Nanobody design against a Rhodothermales thioesterase

The target is a thioesterase from Rhodothermales.

Target sequence: MPEPLYTARLAVRWSDMDELGHVNNAVYQTYFEQARIELFERWAGDGEAWPGAPETGPVLVAVEAQFKKPVVYPATVVVRLTAGEAGRTSLPLDCELTIEGDEGTVYATARTVLVWIDRATGRAVRLPDAIRQRLASG

Starting nanobody, numbered sequentially rather than by an antibody scheme: QVQLVETGGGLVQPGGSLKLSCAASGSILSKSVLGWYRQAPGKQRELVATMFPLGSTYSEDSVKGRFTISRDNAKNTVYLQMNSLKPEDTAVYYCNAFRMLGGPGNYWGQGTQVTVSS

This is the structural model for those sequences.
């Protein structure tokens, strides 16, 4: 994988597991969502207006996930986010989920596609230049 | 269906303060980009302040230092503390919750009037 944009570390909660004794597949999406939120909060930075915010912002338009190994409590998941090839209005983000203490083993992957929209109108807009700059300097 | 309801508007003298509240009917605020917008008569709606899900904030230059956005996730409510009010702050104030990064959802309140006049 190319250099990650961000790595999130998230504690698995007992309540994340279903009656089969492992994390419900739907809960994996919440780990990926949290990682994306943390990435964009970091890009916003303290006291710095982040690119395109607050008038524009990304929405998730597609997700494709693979669940390779079950995750069980207790654990800390490690979610690595990398950028795919940006389009005019879109940014693919690839997610790789591993476990703290077992980072050589991929437990899940996802490809998500974000599209930037104007918050007031809901229409797609060109990716902010500063997002492209952050991806290029990466 | 999420509903946002603003309260706390009113008439206030220049230099005064108001605190606006926006209550949501669902537990959506912790995952949303929260905003306060305002619209003066004959003008376009403009962003005043924003709070991102993890707590960082942004304010428009004309209100920096005077207006503070905050939230209480347990009460499912977002606030706008407005200090040192000026006549140019007169507007209808709208609450917005926008779910970026996690799926569609853009919710607007009905607005509350703020009038700053001597």
């Amino acid at each position: 994988m190319p250099e990650p944009l961000y790595t999130a570390r998230l504690a698995v909660r007992w309540s994340d597991m279903d009656e089969l004794g492992h994390v419900n597949n739907a809960v994996y999406q919440t780990y990926f969502e949290q990682a994306r939120i943390e990435l964009f909060e970091r890009w916003a930075g303290d006291g710095e207006a982040w690119p395109g915010a607050p008038e524009t912002g990304p929405v998730l338009v597609a997700v494709e996930a693979q669940f390779k190994k079950p995750v069980v409590y207790p654990a800390t998941v490690v979610v690595r986010l990398t950028a795919g090839e940006a389009g005019r209005t879109s940014l693919p983000l690839d997610c790789e989920l591993t476990i703290e203490g077992d980072e050589g083993t991929v437990y899940a992957t996802a490809r998500t596609v974000l599209v930037w929209i104007d918050r007031a109108t809901g229409r797609a807009v060109r990716l902010p230049d500063a997002i492209r700059q952050r991806l290029a300097s990466g | 269906q999420v509903q946002l309801v603003e309260t706390g508007g009113g008439l206030v003298q220049p230099g005064g303060s108001l605190k606006l509240s926006c209550a949501a009917s669902g537990s959506i605020l912790s995952k949303s980009v929260l905003g306060w917008y305002r619209q003066a008569p004959g003008k376009q709606r403009e962003l005043v302040a924003t709070m991102f899900p993890l707590g960082s904030t942004y304010s428009e230059d004309s209100v920096k230092g005077r207006f503070t956005i905050s939230r209480d996730n347990a009460k499912n409510t977002v606030y706008l503390q407005m200090n040192s009010l000026k006549p140019e702050d007169t507007a209808v104030y709208y609450c917005n919750a926008f779910r970026m990064l996690g799926g569609p959802g853009n919710y607007w309140g009905q607005g509350t009037q703020v009038t700053v006049s001597s």

Nothing here has been measured; all structures and effects on binding are a model's predictions.

1. The first trial, F52->V/G102->L, gives a poorer predicted binder than the starting design, which remains the baseline. In the binder's CDR2, F52 lies against target W50 and A53, while G102 in CDR3 only grazes target E33, R36 and L60. The variant has no reliable pose. Valine may be too short to reach the tryptophan, or leucine may crowd the site, but the pair cannot be separated.

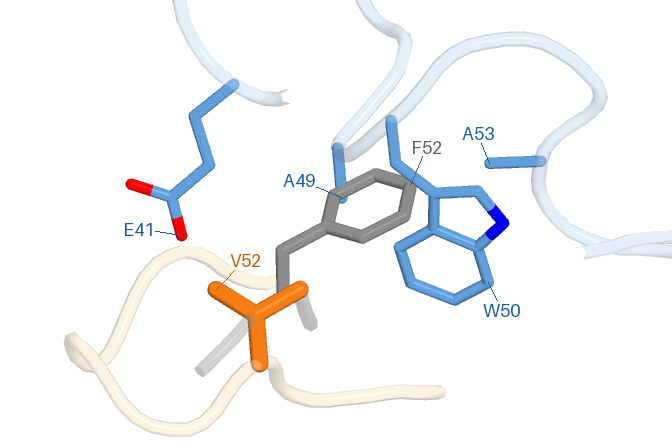
F52->V near target E41, A49, W50 and A53, with the old side chain gray, the new one orange and target residues blue. Throughout, dashed lines are the polar contacts of just the one model drawn; the text counts only contacts that most of the models share.

2. With F52->L/L54->G, both in CDR2, the nanobody is predicted to bind more weakly. It gives up the ring that meets target W50 and A53, along with the leucine resting on the helical target residues I37, E38 and E41. The model cannot place this variant with confidence, so the loss of nonpolar surface is only a likely explanation.

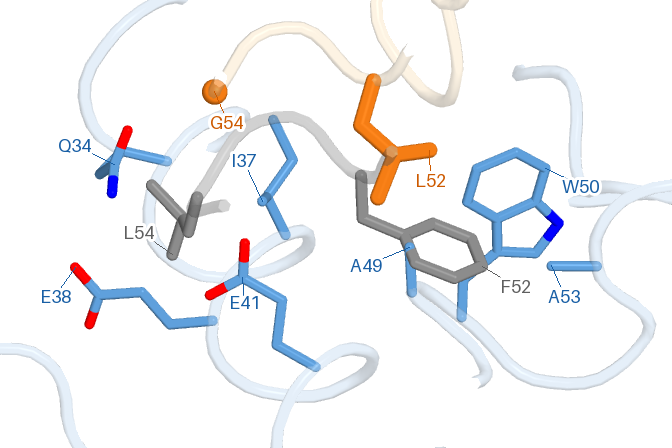
F52->L/L54->G, shown with target I37, E38, E41, W50 and A53.

3. P53->N/N106->R is inferior by the score. In the baseline, binder P53 touches target I37, and N106 in CDR3 hydrogen-bonds to the backbone of target R119. No dependable pose emerges. Asparagine may be too polar a partner for isoleucine, and the new arginine would bring a positive charge close to another, so either could be responsible.

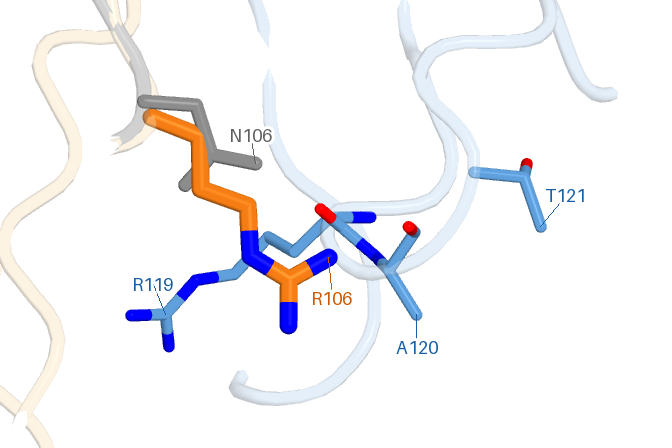
N106->R laid onto the earlier design's pose, beside target R119, A120 and T121.

4. P53->F, alone in CDR2, makes a far better predicted binder and becomes the baseline. Like the proline, phenylalanine contacts target I37, but it offers that hydrophobic helix residue a broader surface and relaxes the constraint on the loop backbone. The interface also adjusts elsewhere: binder V33 now meets target W50, binder Y37 meets target A120, and binder T50 hydrogen-bonds to target R119, while binder L54 leaves target I37. The gain may therefore reflect better seating of the whole nanobody.

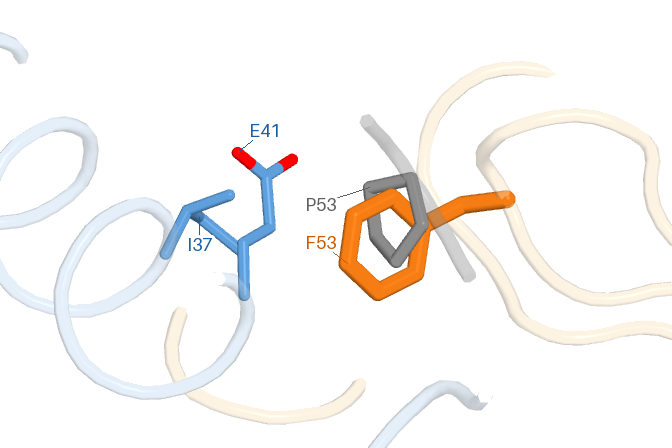
P53->F next to target I37 and E41.

5. G35->E, in CDR1, is predicted to bind far more weakly than this baseline. The glycine sits at the very edge of contact with target R119, so a salt bridge looks possible on paper, yet the variant finds no convincing pose. There is probably too little room for a glutamate where the arginine approaches the binder.

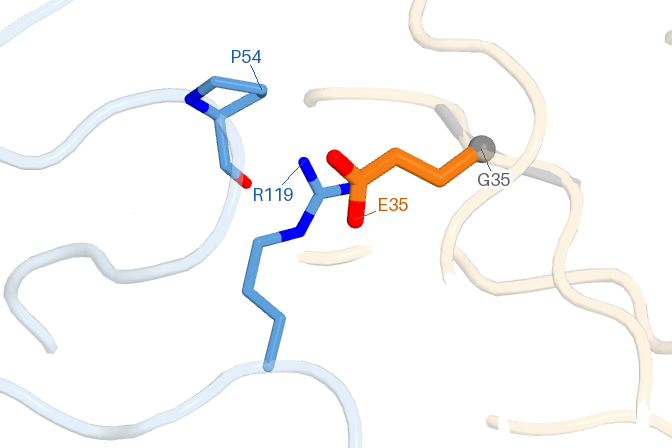
G35->E laid onto the earlier design's pose, with target P54 and R119.

6. The CDR2 substitution S56->D is far inferior by the score. The serine has no persistent target contact in this baseline and the variant cannot be placed reliably, so contacts do not explain the result. One possibility is charge repulsion, since the nearby target loop carries D46 and E48.

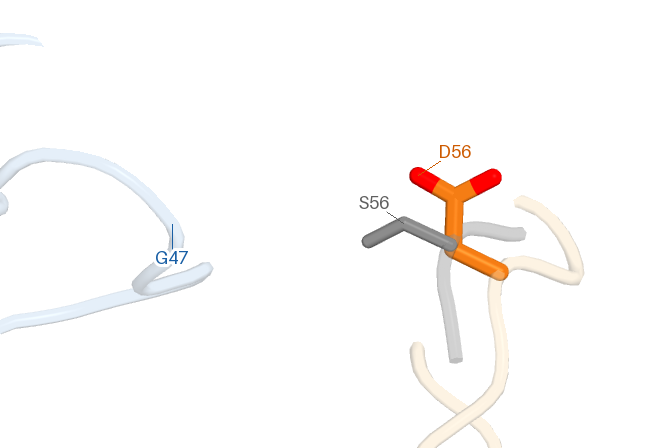
S56->D beside target G47.

7. S56->I/Y58->M leaves predicted binding about the same, and the baseline is kept. Binder position 56 still has no steady partner, and methionine at 58 lies against target P54 as the tyrosine did. This edge of CDR2 seems to need some nonpolar surface against the proline, though not necessarily a ring.

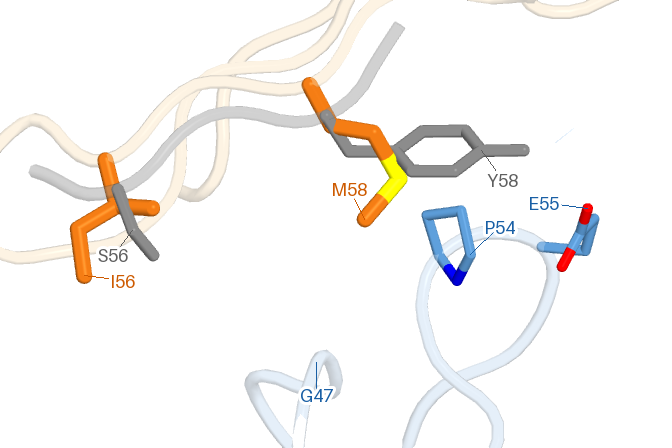
S56->I/Y58->M with target G47, P54 and E55.

8. L101->I, in CDR3, yields a far poorer predicted binder. The leucine nestles among target I37, F40, P58 and L114, and its backbone hydrogen-bonds to target R36. Isoleucine touches only target E33 and I37, and the hydrogen bond is gone. Because the two side chains are isomers, shape is the likely cause: branching next to the backbone appears to keep the residue from entering this hydrophobic pocket.

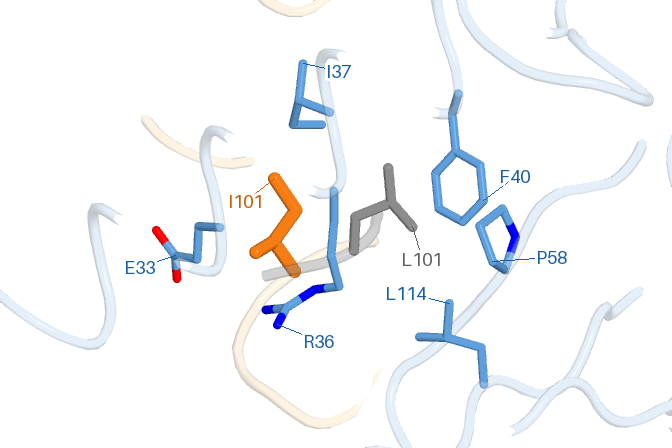
L101->I among target E33, R36, I37, F40, P58 and L114.

9. After N96->G, at the base of CDR3, the nanobody is predicted to bind much more weakly. The asparagine hydrogen-bonds to target R119, and glycine has no side chain to take over. With no trustworthy pose for the variant, the missing bond is the simplest reading, although added backbone flexibility could contribute.

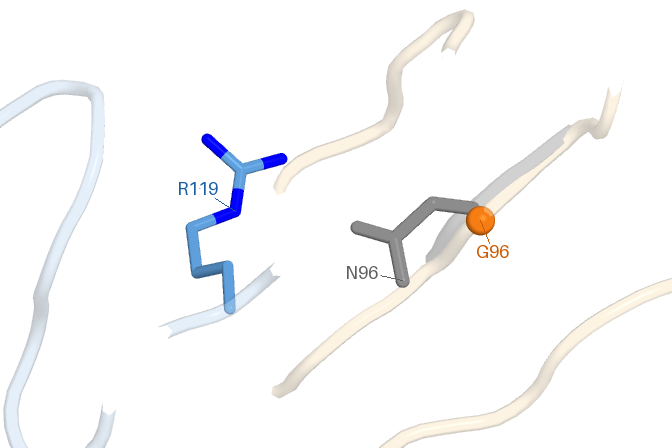
N96->G laid onto the earlier design's pose, beside target R119.

10. S32->N/G102->T is superior by the score, and both substitutions enter the baseline. Position 32 in CDR1 makes no lasting target contact before or after. In CDR3, threonine settles against target E33, which the glycine only brushed, and neighbouring binder G103 gains a main-chain hydrogen bond with L60 on a target strand. A beta-branched residue may steady the loop for that pairing. The contacts point to position 102, but the trial does not isolate it.

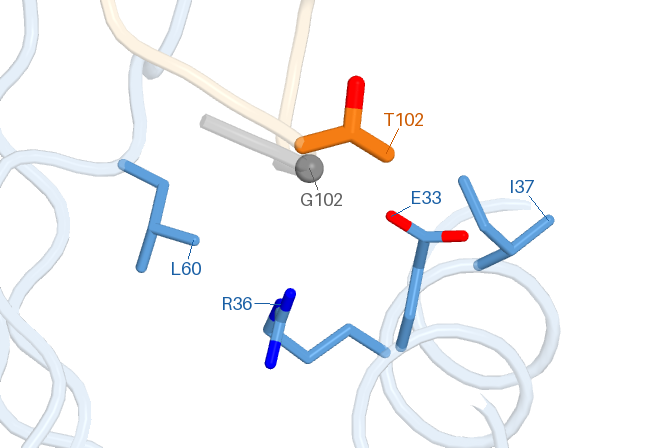
G102->T with target E33, R36, I37 and L60.

11. L101->V/T102->E produces a much poorer predicted binder. Baseline L101 fills its pocket and makes backbone hydrogen bonds to target R36 and P58, while T102 leans on target E33. The variant's pose is unresolved, but both changes are suspect. Valine is shorter than leucine and branched like the isoleucine of trial 8, and the new glutamate would face a target glutamate.

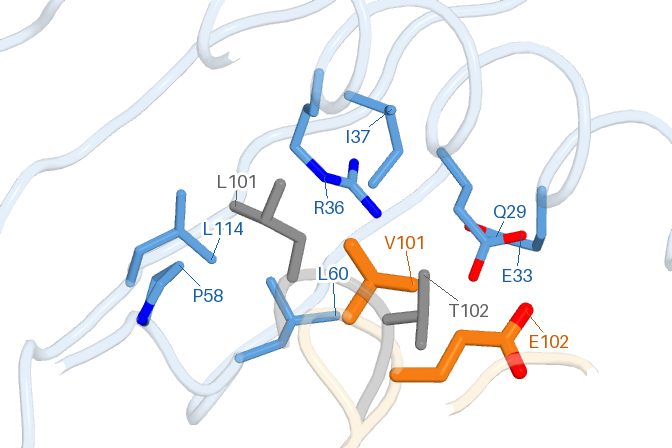
L101->V/T102->E, shown with target E33, R36, I37, P58, L60 and L114.

12. T50->I/F98->I, spanning CDR2 and CDR3, is far inferior by the score. Binder I50 touches target P54 and R119 but cannot make the threonine's hydrogen bond to the arginine. Binder I98 keeps target V59 and I117 but loses the ring's contacts with G57 and R119. The hydrogen bonds from binder G103 and N106 to the target backbone also disappear. New contacts, including a salt bridge from binder R99 to target E33, do not compensate, which suggests that the arrangement around R119 matters more.

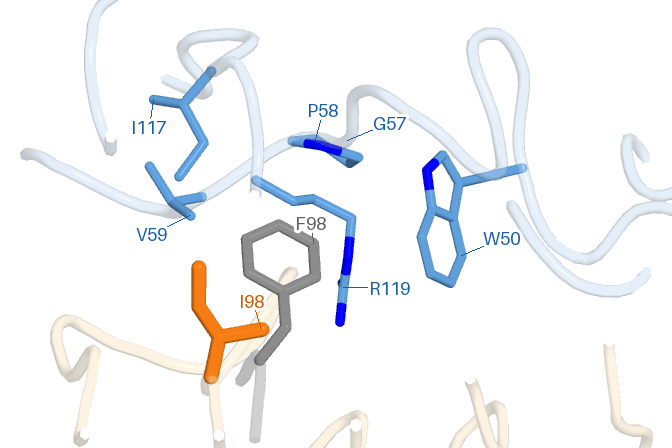
F98->I among target G57, V59, I117 and R119.

13. With S56->K/Y58->L the design is about level by the score, so neither substitution is retained. In the current baseline, binder S56 hydrogen-bonds to target E48; lysine stays against that residue and bonds through backbone instead. Leucine at 58 preserves the contact with target P54, which binder T50 now also touches. As in trial 7, both positions look tolerant, and a positive charge near E48 brings no evident benefit.

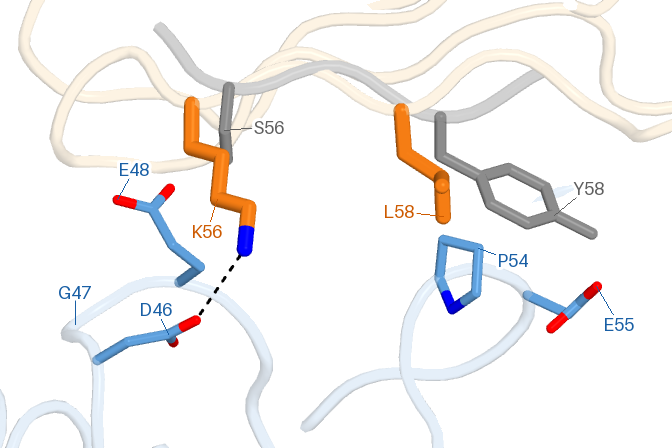
S56->K/Y58->L near target D46, E48, P54 and E55.

14. The CDR2 pair T50->N/F52->W is predicted to bind far more weakly. Asparagine loses the hydrogen bond to target R119 and finds no stable replacement. Tryptophan contacts target A44, A49 and W50, where phenylalanine met E48, W50 and P54, and the pose shifts. Binder F53 gains a backbone hydrogen bond to target E41, but binder V33 and Y37 come away from target W50 and A120, and binder S56 loses its bond to E48. The larger ring may lever the nanobody aside, or the lost bond to the arginine may let it slip.

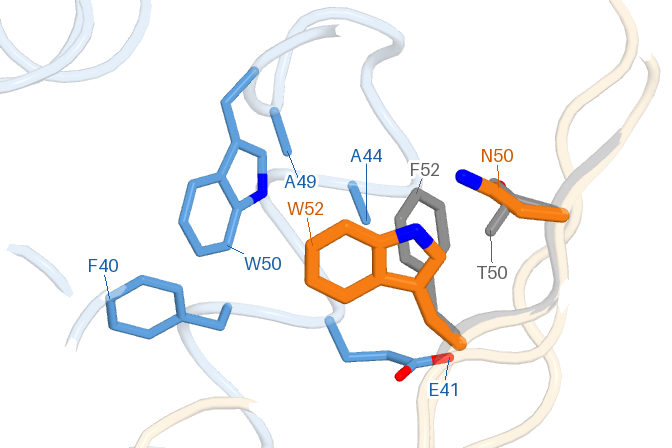
T50->N/F52->W with the old binder laid onto the new pose, near target F40, E41, A44, A49 and W50.

15. V33->Y/L54->N is a poorer predicted binder than the baseline. In CDR1, tyrosine meets target W50 as valine did, gaining no new partner for its bulk. In CDR2, asparagine gives up the leucine's contact with target E48, and binder S56 loses its hydrogen bond there too. A loosened CDR2 is plausible, though crowding by the tyrosine cannot be excluded.

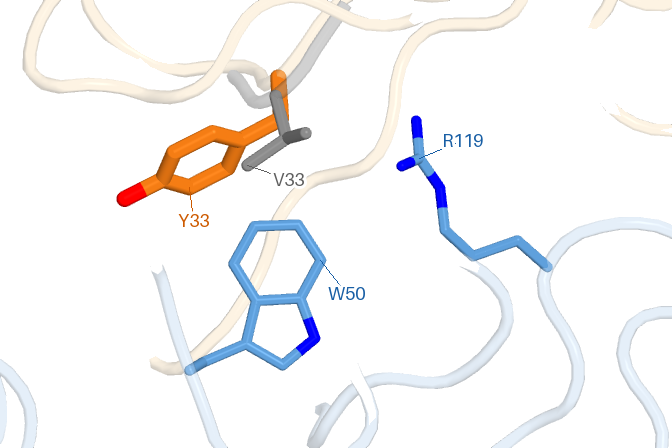
V33->Y beside target W50 and R119.

16. By the score, F52->S/L101->W is far inferior. Serine removes most of the surface that binder F52 presents to target E48, W50 and P54, and tryptophan is probably too large for the pocket that holds binder L101. Both readings are inferences from the baseline, because the model settles on no clear pose for the variant.

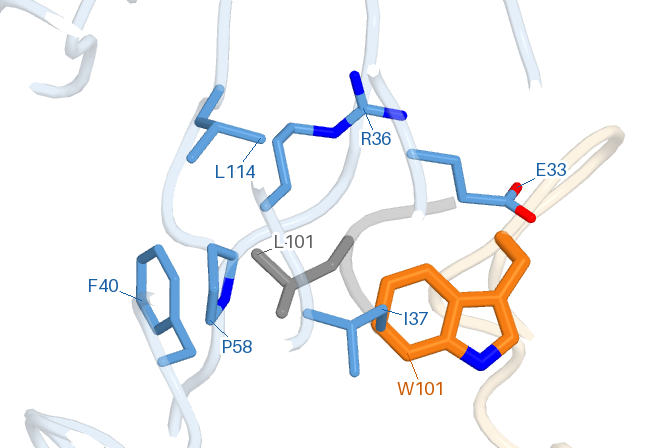
L101->W laid onto the earlier design's pose, among target R36, I37, F40, P58 and L114.

17. F52->M/T102->V is predicted to bind more tightly and becomes the baseline. Methionine stays on target W50 and exchanges E48 and P54 for A49. Its neighbour, binder F53, now reaches target F40, E41 and W50 as well as I37, perhaps because the flexible methionine leaves the ring room to settle. Valine keeps threonine's branched shape and its contact with target E33, so the hydroxyl seems dispensable. Neither substitution is tested alone, and the credit belongs to the pair.

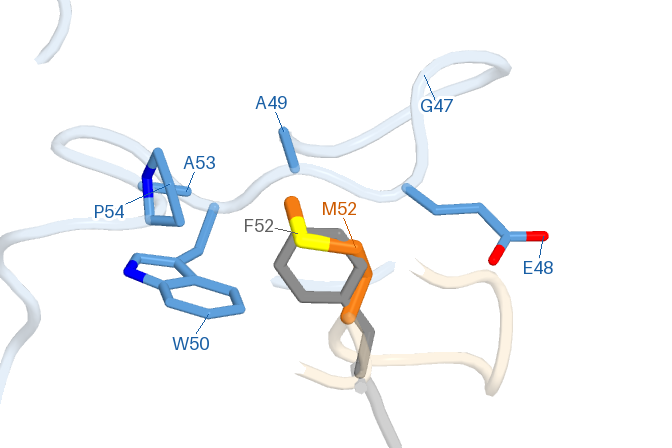
F52->M with target E48, A49, W50, A53 and P54.

The best design overall is that of trial 17. It carries S32->N/F52->M/P53->F/G102->V and is a far better predicted binder than the start, with a confidently modelled interface.

Final sequence: QVQLVETGGGLVQPGGSLKLSCAASGSILSKNVLGWYRQAPGKQRELVATMMFLGSTYSEDSVKGRFTISRDNAKNTVYLQMNSLKPEDTAVYYCNAFRMLVGPGNYWGQGTQVTVSS

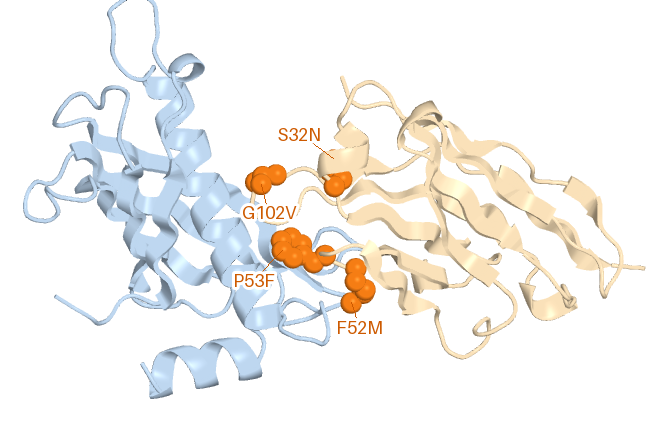
The whole final complex, with the target pale blue, the binder pale orange and the side chains that differ from the start as orange spheres.

The predictions favor a binder that fits this target's hydrophobic surface closely. In CDR3, that means leucine at 101, seated among target I37, F40, P58 and L114 with its backbone bonded to R36 and P58. Even isoleucine fares badly there, as do the variants carrying valine or tryptophan. A small, uncharged, beta-branched residue at 102 goes with main-chain pairing between binder G103 and target L60.

In CDR2, the predictions favor phenylalanine at 53 against the helix bearing target I37, the only gain traced to a single substitution. Beside it, methionine or phenylalanine at 52 covers target W50. Variants with valine, leucine, serine or tryptophan there all do worse, though each carries a second change. Binder 58 accepts tyrosine, methionine or leucine against target P54, and 56 accepts serine, isoleucine or lysine.

Around target R119, the favored design supplies hydrogen bonds from binder Y37, T50 and N96, another from N106 to the arginine's backbone, and an aromatic ring at 98 that also covers target V59 and I117. Glycine at binder 35 probably leaves the arginine room. The predictions argue against stripping away these polar partners, and against acidic side chains at binder 35, 56 and possibly 102.